# Shaping a nanobody for a DUF4258 protein

An arginine on one strand stands out among the small nonpolar residues and acids of this binding site. The target is the DUF4258 domain-containing protein from Betaproteobacteria, possibly one domain of it, and the binder is a nanobody. All structures and binding effects here are computed rather than measured, and they may be mistaken.

Target sequence: MAQIPIPFQLSGPMALRLIREIAQDSSRVIVTTHARKRMRERRISLPQVLNCLVKGQIAEGPAQDVHGNWVCTLRWRDAGDFLRVAVALKHDVTTGHKVIVITVMYED

Starting nanobody: QVQLQESGGGLVQPGGSLRLSCAASGDVDNIVMVGWYRQSPGKQRELVATILISGETDHVYSVKGRFTISRENAKNAWYLQMNSLKPEDTGVYYCHAFSMFSGSSWGQGTQVTVSS

A model of the two together, with the target as the first chain:
Amino acid sequence: MAQIPIPFQLSGPMALRLIREIAQDSSRVIVTTHARKRMRERRISLPQVLNCLVKGQIAEGPAQDVHGNWVCTLRWRDAGDFLRVAVALKHDVTTGHKVIVITVMYED
Amino acid sequence: QVQLQESGGGLVQPGGSLRLSCAASGDVDNIVMVGWYRQSPGKQRELVATILISGETDHVYSVKGRFTISRENAKNAWYLQMNSLKPEDTGVYYCHAFSMFSGSSWGQGTQVTVSS
């Protein structure tokens, strides 16, 4: 039996599955200071961000950073407007995978 | 779309320094991550360093302490400061940007040659 090498690239569907699973536990969702600033400026709440992580679709990426973490953008229609959330999927040796919210915006 | 223009490459002796620049135009307000990649002859393009819009930077182990990625304040330009250069650093260096709306964009590359 030959083993087929597993590519290092994470597919959009797999990234989405992981993000949705992690976001079920909000303690595994870390919002950066930058993202909090954007949330205040654009009147985007944490529940809206979490809904995008759980219910949204991949809009861009995934793209890999230096440490093998994955960066992507999700989008979700929130009451007539599309919300976009850019995230990094990171592995924490102690607590497992986390989702880091890098920035947020509405599509307009 | 994001358009990227690299500059600052050249020929340098081992131990020397170069500063690469990446200027972005177009849809620059939605850039989430910028990275520098390099490609040596006969090898695949490899990631060297990244910087997120949130300010976080990372560098591969082989360049850590020697290379520093940074962003110009209040401008759409990024730099790779390369110190203590080695022949192994020779290659074409590419700027990469990841945007919330347009995904990945690449520059044309700038040649770095470190020769004894």
């Amino acid at each position: 039996m030959a083993q087929i090498p597993i590519p290092f690239q994470l597919s959009g569907p797999m990234a989405l599955r992981l993000i949705r699973e992690i976001a079920q536990d909000s303690s595994r969702v870390i919002v950066t200071t930058h993202a909090r600033k954007r949330m205040r400026e654009r009147r985007i709440s944490l529940p809206q961000v979490l809904n995008c992580l759980v219910k949204g679709q991949i809009a861009e990426g995934p793209a890999q950073d230096v440490h093998g973490n994955w960066v992507c953008t999700l989008r979700w229609r929130d009451a007539g407007d599309f919300l976009r959330v850019a995230v990094a999927l990171k592995h924490d040796v102690t607590t497992g995978h986390k989702v880091i919210v890098i920035t947020v915006m509405y599509e307009d | 779309q994001v358009q990227l223009q690299e500059s600052g490459g050249g020929l340098v002796q081992p131990g020397g320094s170069l500063r690469l620049s990446c200027a972005a135009s177009g849809d620059v307000d939605n850039i989430v991550m910028v990275g520098w990649y390099r490609q040596s002859p006969g090898k695949q393009r490899e990631l060297v360093a990244t910087i997120l819009i949130s300010g976080e930077t990372d560098h591969v182990y082989s360049v850590k302490g020697r290379f520093t990625i940074s962003r110009e304040n209040a401008k759409n330009a990024w730099y790779l400061q390369m110190n203590s250069l080695k022949p192994e650093d020779t290659g074409v260096y590419y700027c990469h940007a990841f945007s919330m709306f347009s995904g990945s964009s690449w520059g044309q590359g700038t040649q770095v040659t470190v020769s004894s």

Numbering runs sequentially along each chain, with no antibody scheme. Every mutation is in the nanobody, and each trial is compared with the reference, the best design so far.

## CDR3 on the target's strands

Does M100H favor or disfavor binding? It is predicted to disfavor it. The nanobody's Met100 lies against the target's Thr73, Arg84, Val85, Ala86, Thr103 and Met105, with a backbone hydrogen bond to Arg84. Histidine keeps all of this and adds a hydrogen bond to Thr73, so the patch probably prefers a flexible, nonpolar chain to a polar ring.

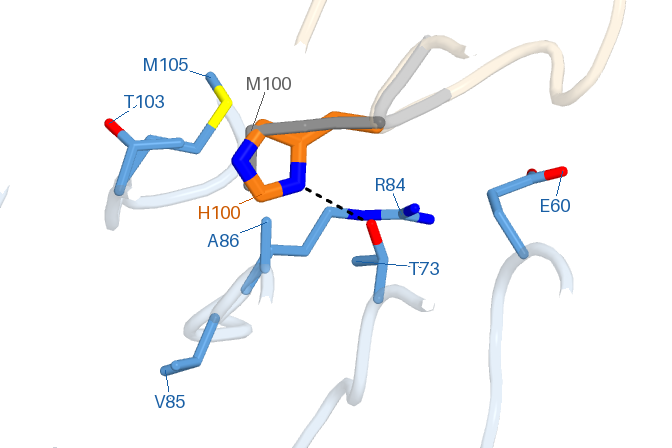
M100H, with the old side chain gray, the new one orange and target residues blue, including Thr73, Arg84 and Met105. The close-ups each come from a single predicted structure, whose polar contacts are dashed; a bond that most other predictions lack is treated as absent in the text.

If the reference acquires F101S, which way does binding move? Probably nowhere, in the model. The Phe101 ring rests on the target's Arg84, Met105 and Glu107, whereas serine only grazes Glu60 and Arg84. The ring apparently contributes little despite its contacts, and the reference is unchanged.

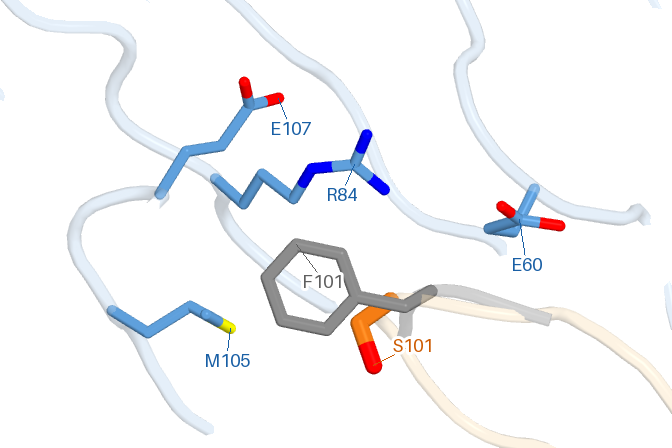
F101S beside the target's Glu60, Arg84, Met105 and Glu107.

Is F98P likely to be harmful? Yes, it is predicted to be very harmful. Phe98 covers the target's Glu60, Gly61, Ala63, Val71 and Cys72, and with proline no reliable complex emerges. Proline both removes the aromatic ring and constrains the backbone, and either could be responsible.

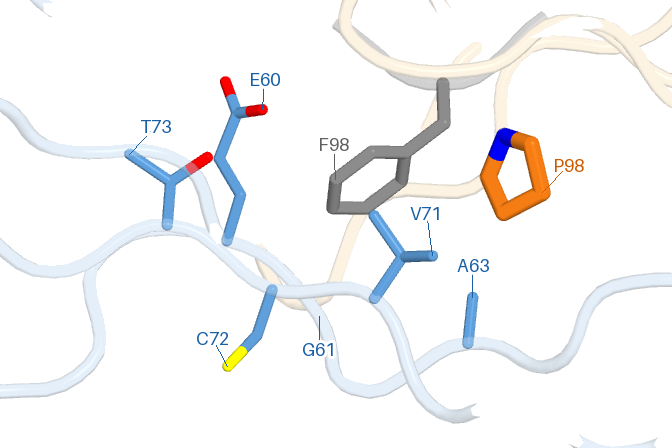
F98P near the target's Glu60, Gly61, Ala63, Val71 and Cys72.

What is the verdict on S99G? Favorable: predicted binding is stronger, and this becomes the reference. Serine only brushes the target's Glu60, and glycine brushes Glu60 and Thr73, while the nanobody's Met100 loses touch with Val85. These contacts do not explain the gain; glycine's backbone freedom may help CDR3 settle.

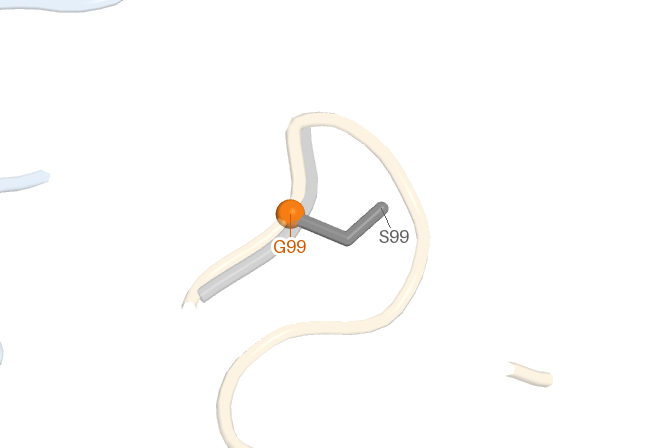
S99G, with no target residue close enough to be drawn.

## CDR2 and the neighboring loops

Is binding enhanced by I53F? No, it is predicted to be greatly diminished. Ile53 fits against the target's helical His34 and strand residue Thr103, but the phenylalanine variant cannot be placed with confidence. The larger, rigid ring may not fit there.

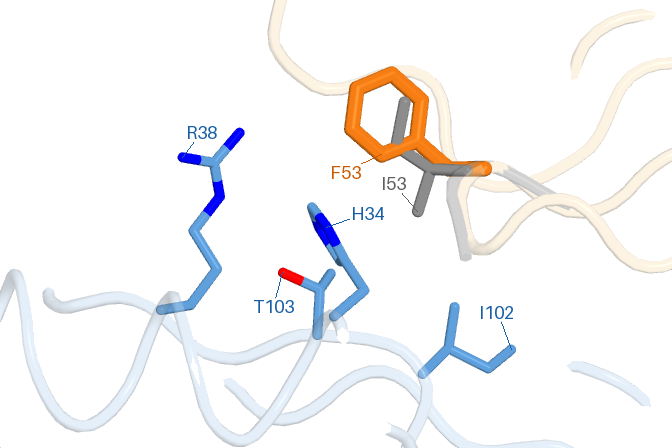
I53F near the target's His34, Arg38, Ile102 and Thr103.

Is E56Y affinity-enhancing, reducing or neutral? It is predicted to reduce affinity. Glu56 forms a salt bridge with the target's Lys90, while tyrosine makes only a glancing contact with His67. A bulky, uncharged ring may suit this spot poorly, though the lost bridge need not be the cause.

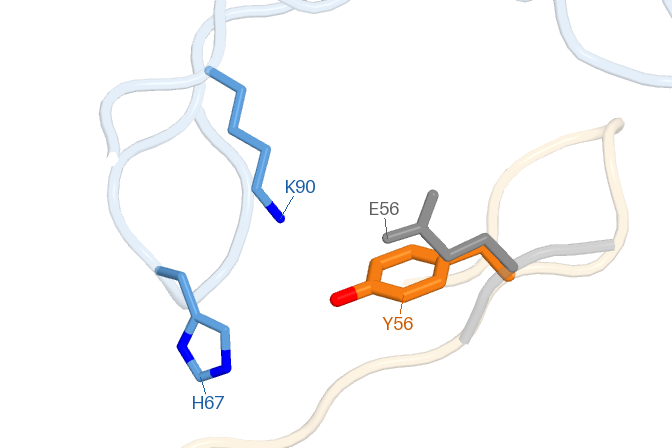
E56Y with the target's His67 and Lys90.

Does D58V+H96S+F98M+M100P favor or disfavor binding? It is predicted to disfavor it strongly, and yields no dependable pose. In the reference, Asp58 lies against the target's Val66 and hydrogen-bonds to His67, His96 grazes Ala63, and Phe98 and Met100 cover the strands. With so much altered at once, no single mutation can be blamed.

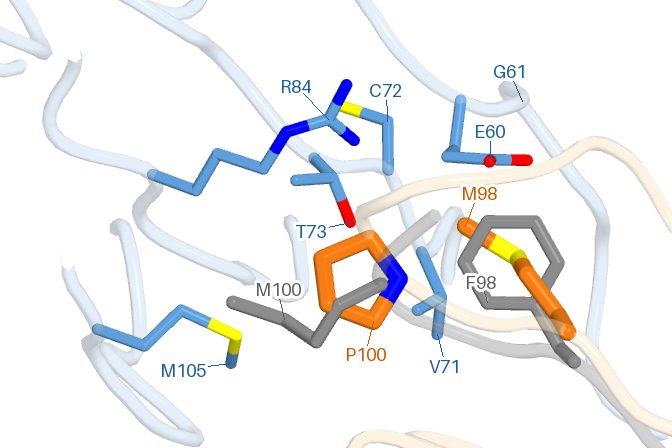
M100P and F98M among the target's Glu60, Val71, Thr73, Arg84 and Met105.

With V32I+M33L+G99D+S104E, which way would binding move? Far downward, the model suggests, again without a trustworthy complex. In the reference, the nanobody's Val32 meets the target's Ala86 and Ile102, and Met33 meets Val71. Gly99 skims Glu60 and Thr73, and Ser104 skims Ala63. New acids near the target's Glu60 could be repelled, but their effect cannot be separated from the CDR1 changes.

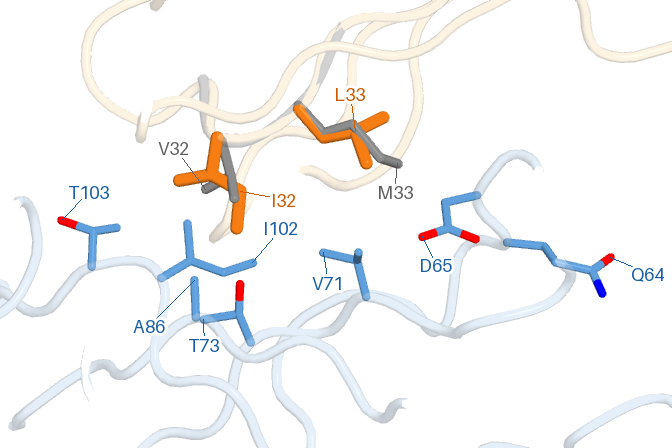
V32I and M33L, with the variant laid onto the earlier design's pose, near the target's Asp65, Val71, Ala86 and Ile102.

Is I53L likely to be harmful? Yes, predicted binding weakens. Leucine touches the target's His34 and Thr103 just as isoleucine does. Together with the phenylalanine result, this suggests that isoleucine's shape, branched close to the backbone, matters beyond its greasiness.

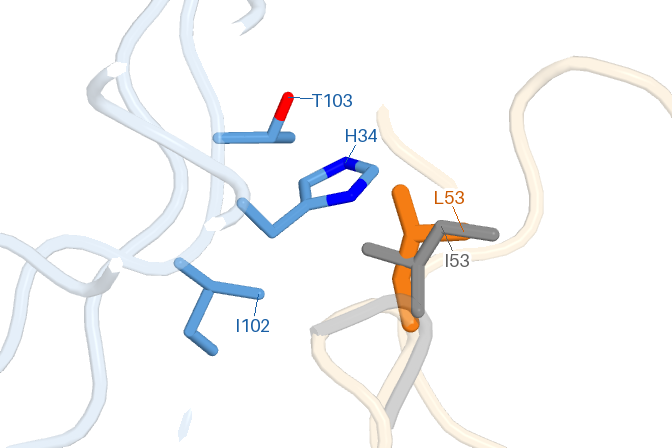
I53L beside the target's His34, Ile102 and Thr103.

## CDR3 from position 98 to 101

What is the verdict on M100T? Unfavorable: predicted binding is much weaker. Threonine keeps the backbone bond to the target's Arg84 but packs only against Met105, giving up Thr73, Ala86, Thr103 and the packing on Arg84. It seems too short and polar for the patch. Elsewhere, the nanobody's Met33 gains the target's Ala63, and Ser54 loses His34.

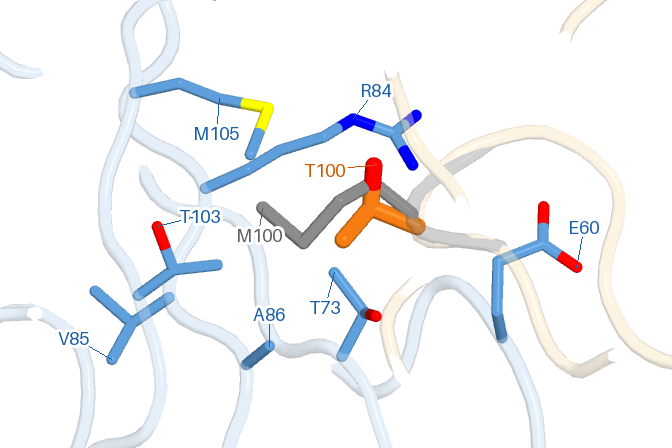
M100T facing the target's Thr73, Arg84, Ala86, Thr103 and Met105.

Is binding enhanced by G99Y? No, the model has it diminished. Tyrosine hardly reaches the target's Glu60 and Thr73, much like glycine, although the nanobody's Ser102 gains a backbone hydrogen bond to Glu60. Glycine now outperforms both serine and tyrosine, which points to loop shape as this position's likely role.

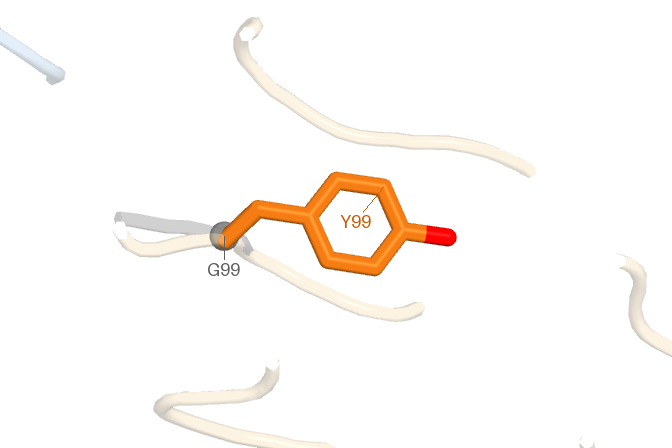
G99Y, with no target residue near enough to show.

Is F101Y affinity-enhancing, reducing or neutral? Neutral, by prediction, so the reference stands. Tyrosine rests on the target's Arg84, Met105 and Glu107 as phenylalanine does, and its hydroxyl brings no evident benefit. Since serine is also tolerated, the position looks permissive.

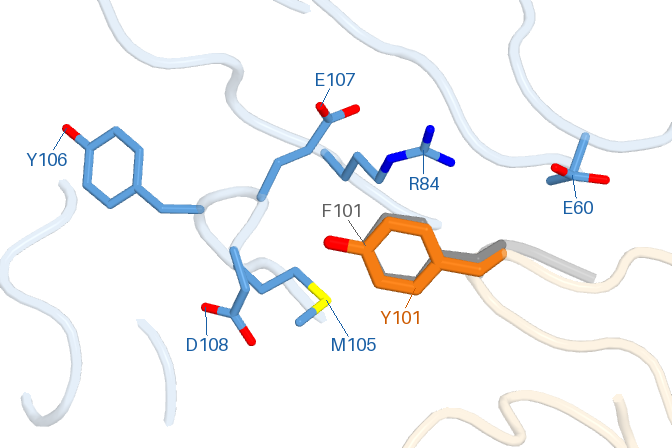
F101Y beside the target's Arg84, Met105 and Glu107.

Does F98V favor or disfavor binding? It is predicted to disfavor it. Valine holds no lasting contact with the target, suggesting that it takes a large side chain to span the surface around Gly61, Ala63 and Val71. The nanobody's Met100 gains the target's Val85 and Val104, and Ser102 bonds through its backbone to Glu60, but Ser54 loses His34.

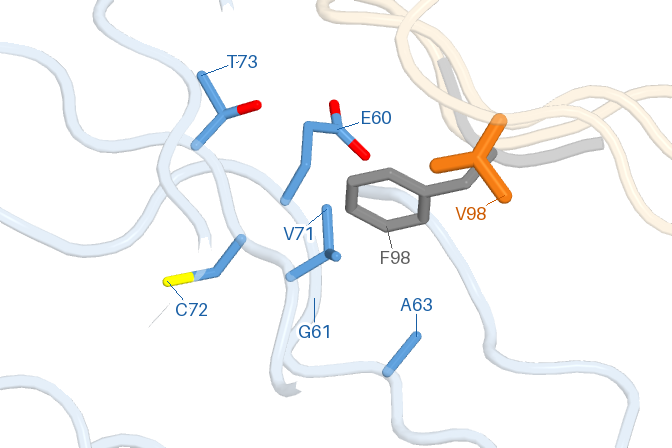
F98V near the target's Glu60, Gly61, Ala63, Val71 and Cys72.

## The three CDRs around the site

If the reference acquires T50S+I53Y+F101D+G103L, which way does binding move? Sharply downward in the model, and the nanobody docks differently. Position 50 leaves the target's Asp65 and Val66 to hydrogen-bond with Arg17, and position 53 leaves His34 and Thr103 for Glu21, Ile22 and His97. The nanobody's Asp101 and Leu103 find no stable partner, so the packing around Met105 and the backbone bond to Glu60 disappear. Tyrosine may crowd position 53, as phenylalanine seems to, but this trial does not isolate it.

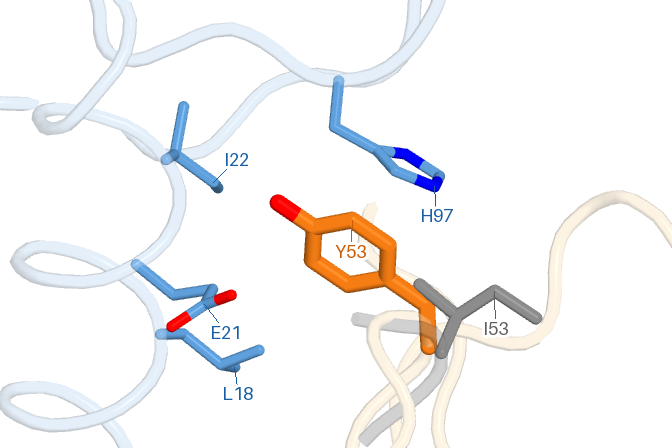
I53Y, with the old binder laid onto the new pose, near the target's Leu18, Glu21, Ile22 and His97.

Is E56D likely to be harmful? No, it is predicted to be neutral, and the reference stays. The shorter aspartate loses the salt bridge to the target's Lys90 and has no regular contact. The bridge therefore seems dispensable, and tyrosine's penalty more likely reflects its bulk or lack of charge.

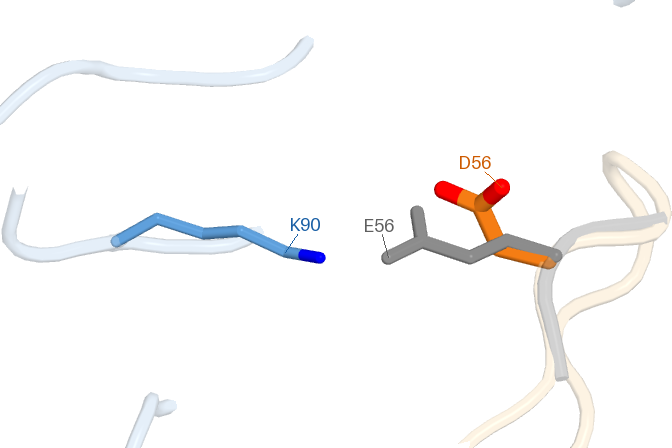
E56D and the target's Lys90.

What is the verdict on M100Q? Unfavorable: a large predicted loss. Glutamine retains the backbone bond to the target's Arg84 and touches Ala86 and Met105, but no longer packs against Thr73, Arg84 or Thr103. It is about as long as methionine, so its polar amide is the likely problem.

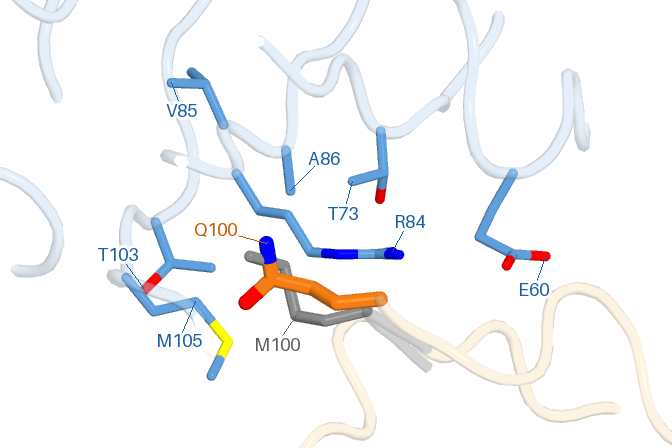
M100Q facing the target's Thr73, Arg84, Ala86, Thr103 and Met105.

Is binding enhanced by S102K? Yes, it is predicted to be, and this becomes the reference. Serine scarcely meets the target's Glu60, whereas lysine forms a backbone hydrogen bond to it, and the nanobody's Met100 gains Val85 and Val104. That bond also appears in less successful variants, so a positive charge near Glu60 may be part of the benefit, though no salt bridge is seen.

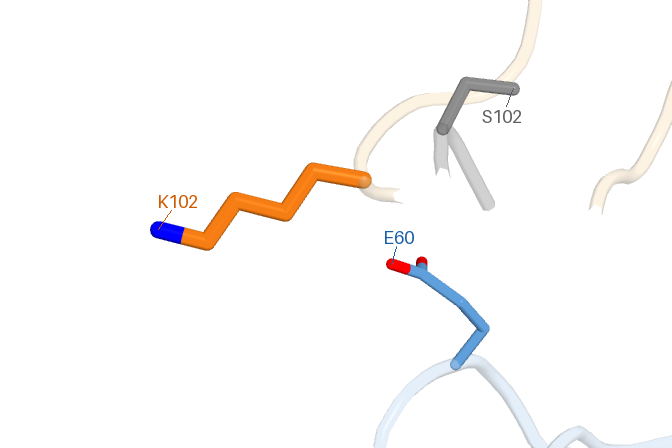
S102K beside the target's Glu60.

Is M33L affinity-enhancing, reducing or neutral? It is expected to reduce affinity. Met33 reaches the target's Asp65 and Val71, while leucine keeps only Val71. The unbranched methionine may span the two more easily.

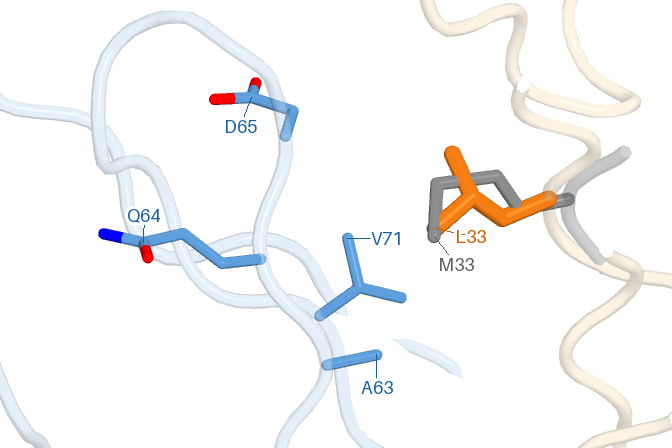
M33L near the target's Ala63, Gln64, Asp65 and Val71.

Does D29R+M33L+G55E+S104M favor or disfavor binding? It is predicted to favor it, and becomes the reference. Asp29 only grazes the target's Arg42, while Arg29 sits near Arg38 and Arg42, where like charges would normally repel. Leu33 keeps Asp65 but loses Val71, and nanobody positions 55 and 104 have no consistent contact before or after.

The mutated residues' contacts do not explain the gain, but others shift. The nanobody's Thr50 hydrogen-bonds to the backbone of the target's Val66, Tyr61 packs against Val66, and Ser54 reaches Ile102. Meanwhile, Glu56 loses its bridge to Lys90, and Asp58 loses Val66 and its bond to His67. M33L alone is unfavorable, and none of the mutations can be credited individually.

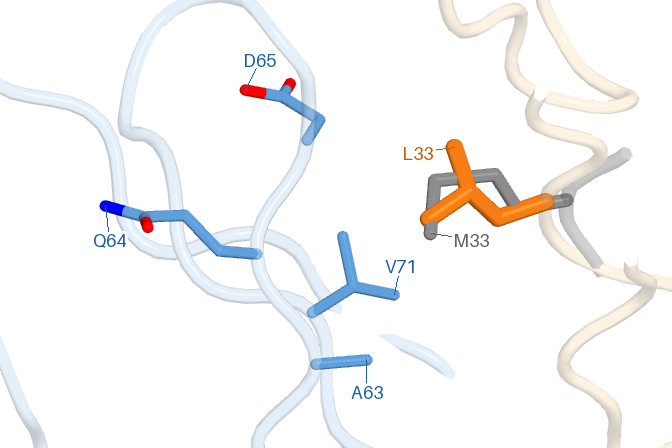
M33L within the combined variant, near the target's Ala63, Gln64, Asp65 and Val71.

## The whole interface

The best design carries D29R+M33L+G55E+S99G+S102K+S104M. It is predicted to bind far better than the starting nanobody, with a confidently modelled interface.

Final nanobody: QVQLQESGGGLVQPGGSLRLSCAASGDVRNIVLVGWYRQSPGKQRELVATILISEETDHVYSVKGRFTISRENAKNAWYLQMNSLKPEDTGVYYCHAFGMFKGMSWGQGTQVTVSS

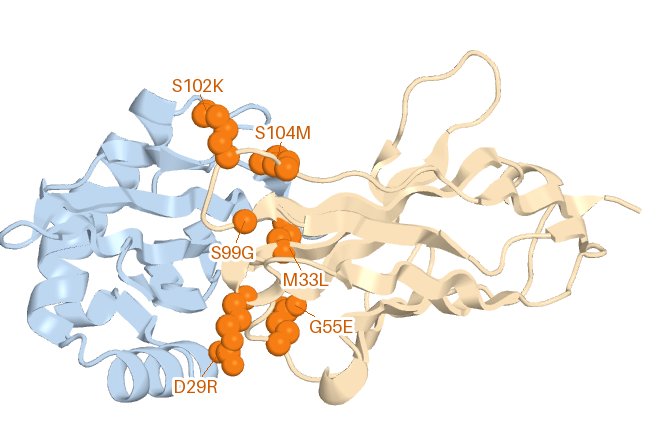
The final complex, with the target pale blue, the binder pale orange and side chains that differ from the start as orange spheres.

What does this target want from a binder? The predictions favor a nonpolar CDR3 core: a large aromatic Phe98 over the target's Gly61, Ala63 and Val71, and a flexible Met100 among Arg84, Ala86 and Met105. They favor glycine between the two, whose backbone bonds to Thr73 in the final model, and lysine at nanobody position 102 beside Glu60. In CDR2, they favor isoleucine at 53 against the target's His34.

The nanobody's Leu47, Thr50 and Tyr61 meet the target's Val66, and Val32 and Leu52 meet its Ile102, though none is tested alone. Nanobody position 101 accepts serine or either ring tried, and 56 accepts either acid. The predictions argue against polar replacements at 100, proline or valine at 98, tyrosine at 56 or 99, and leucine or an aromatic ring at 53.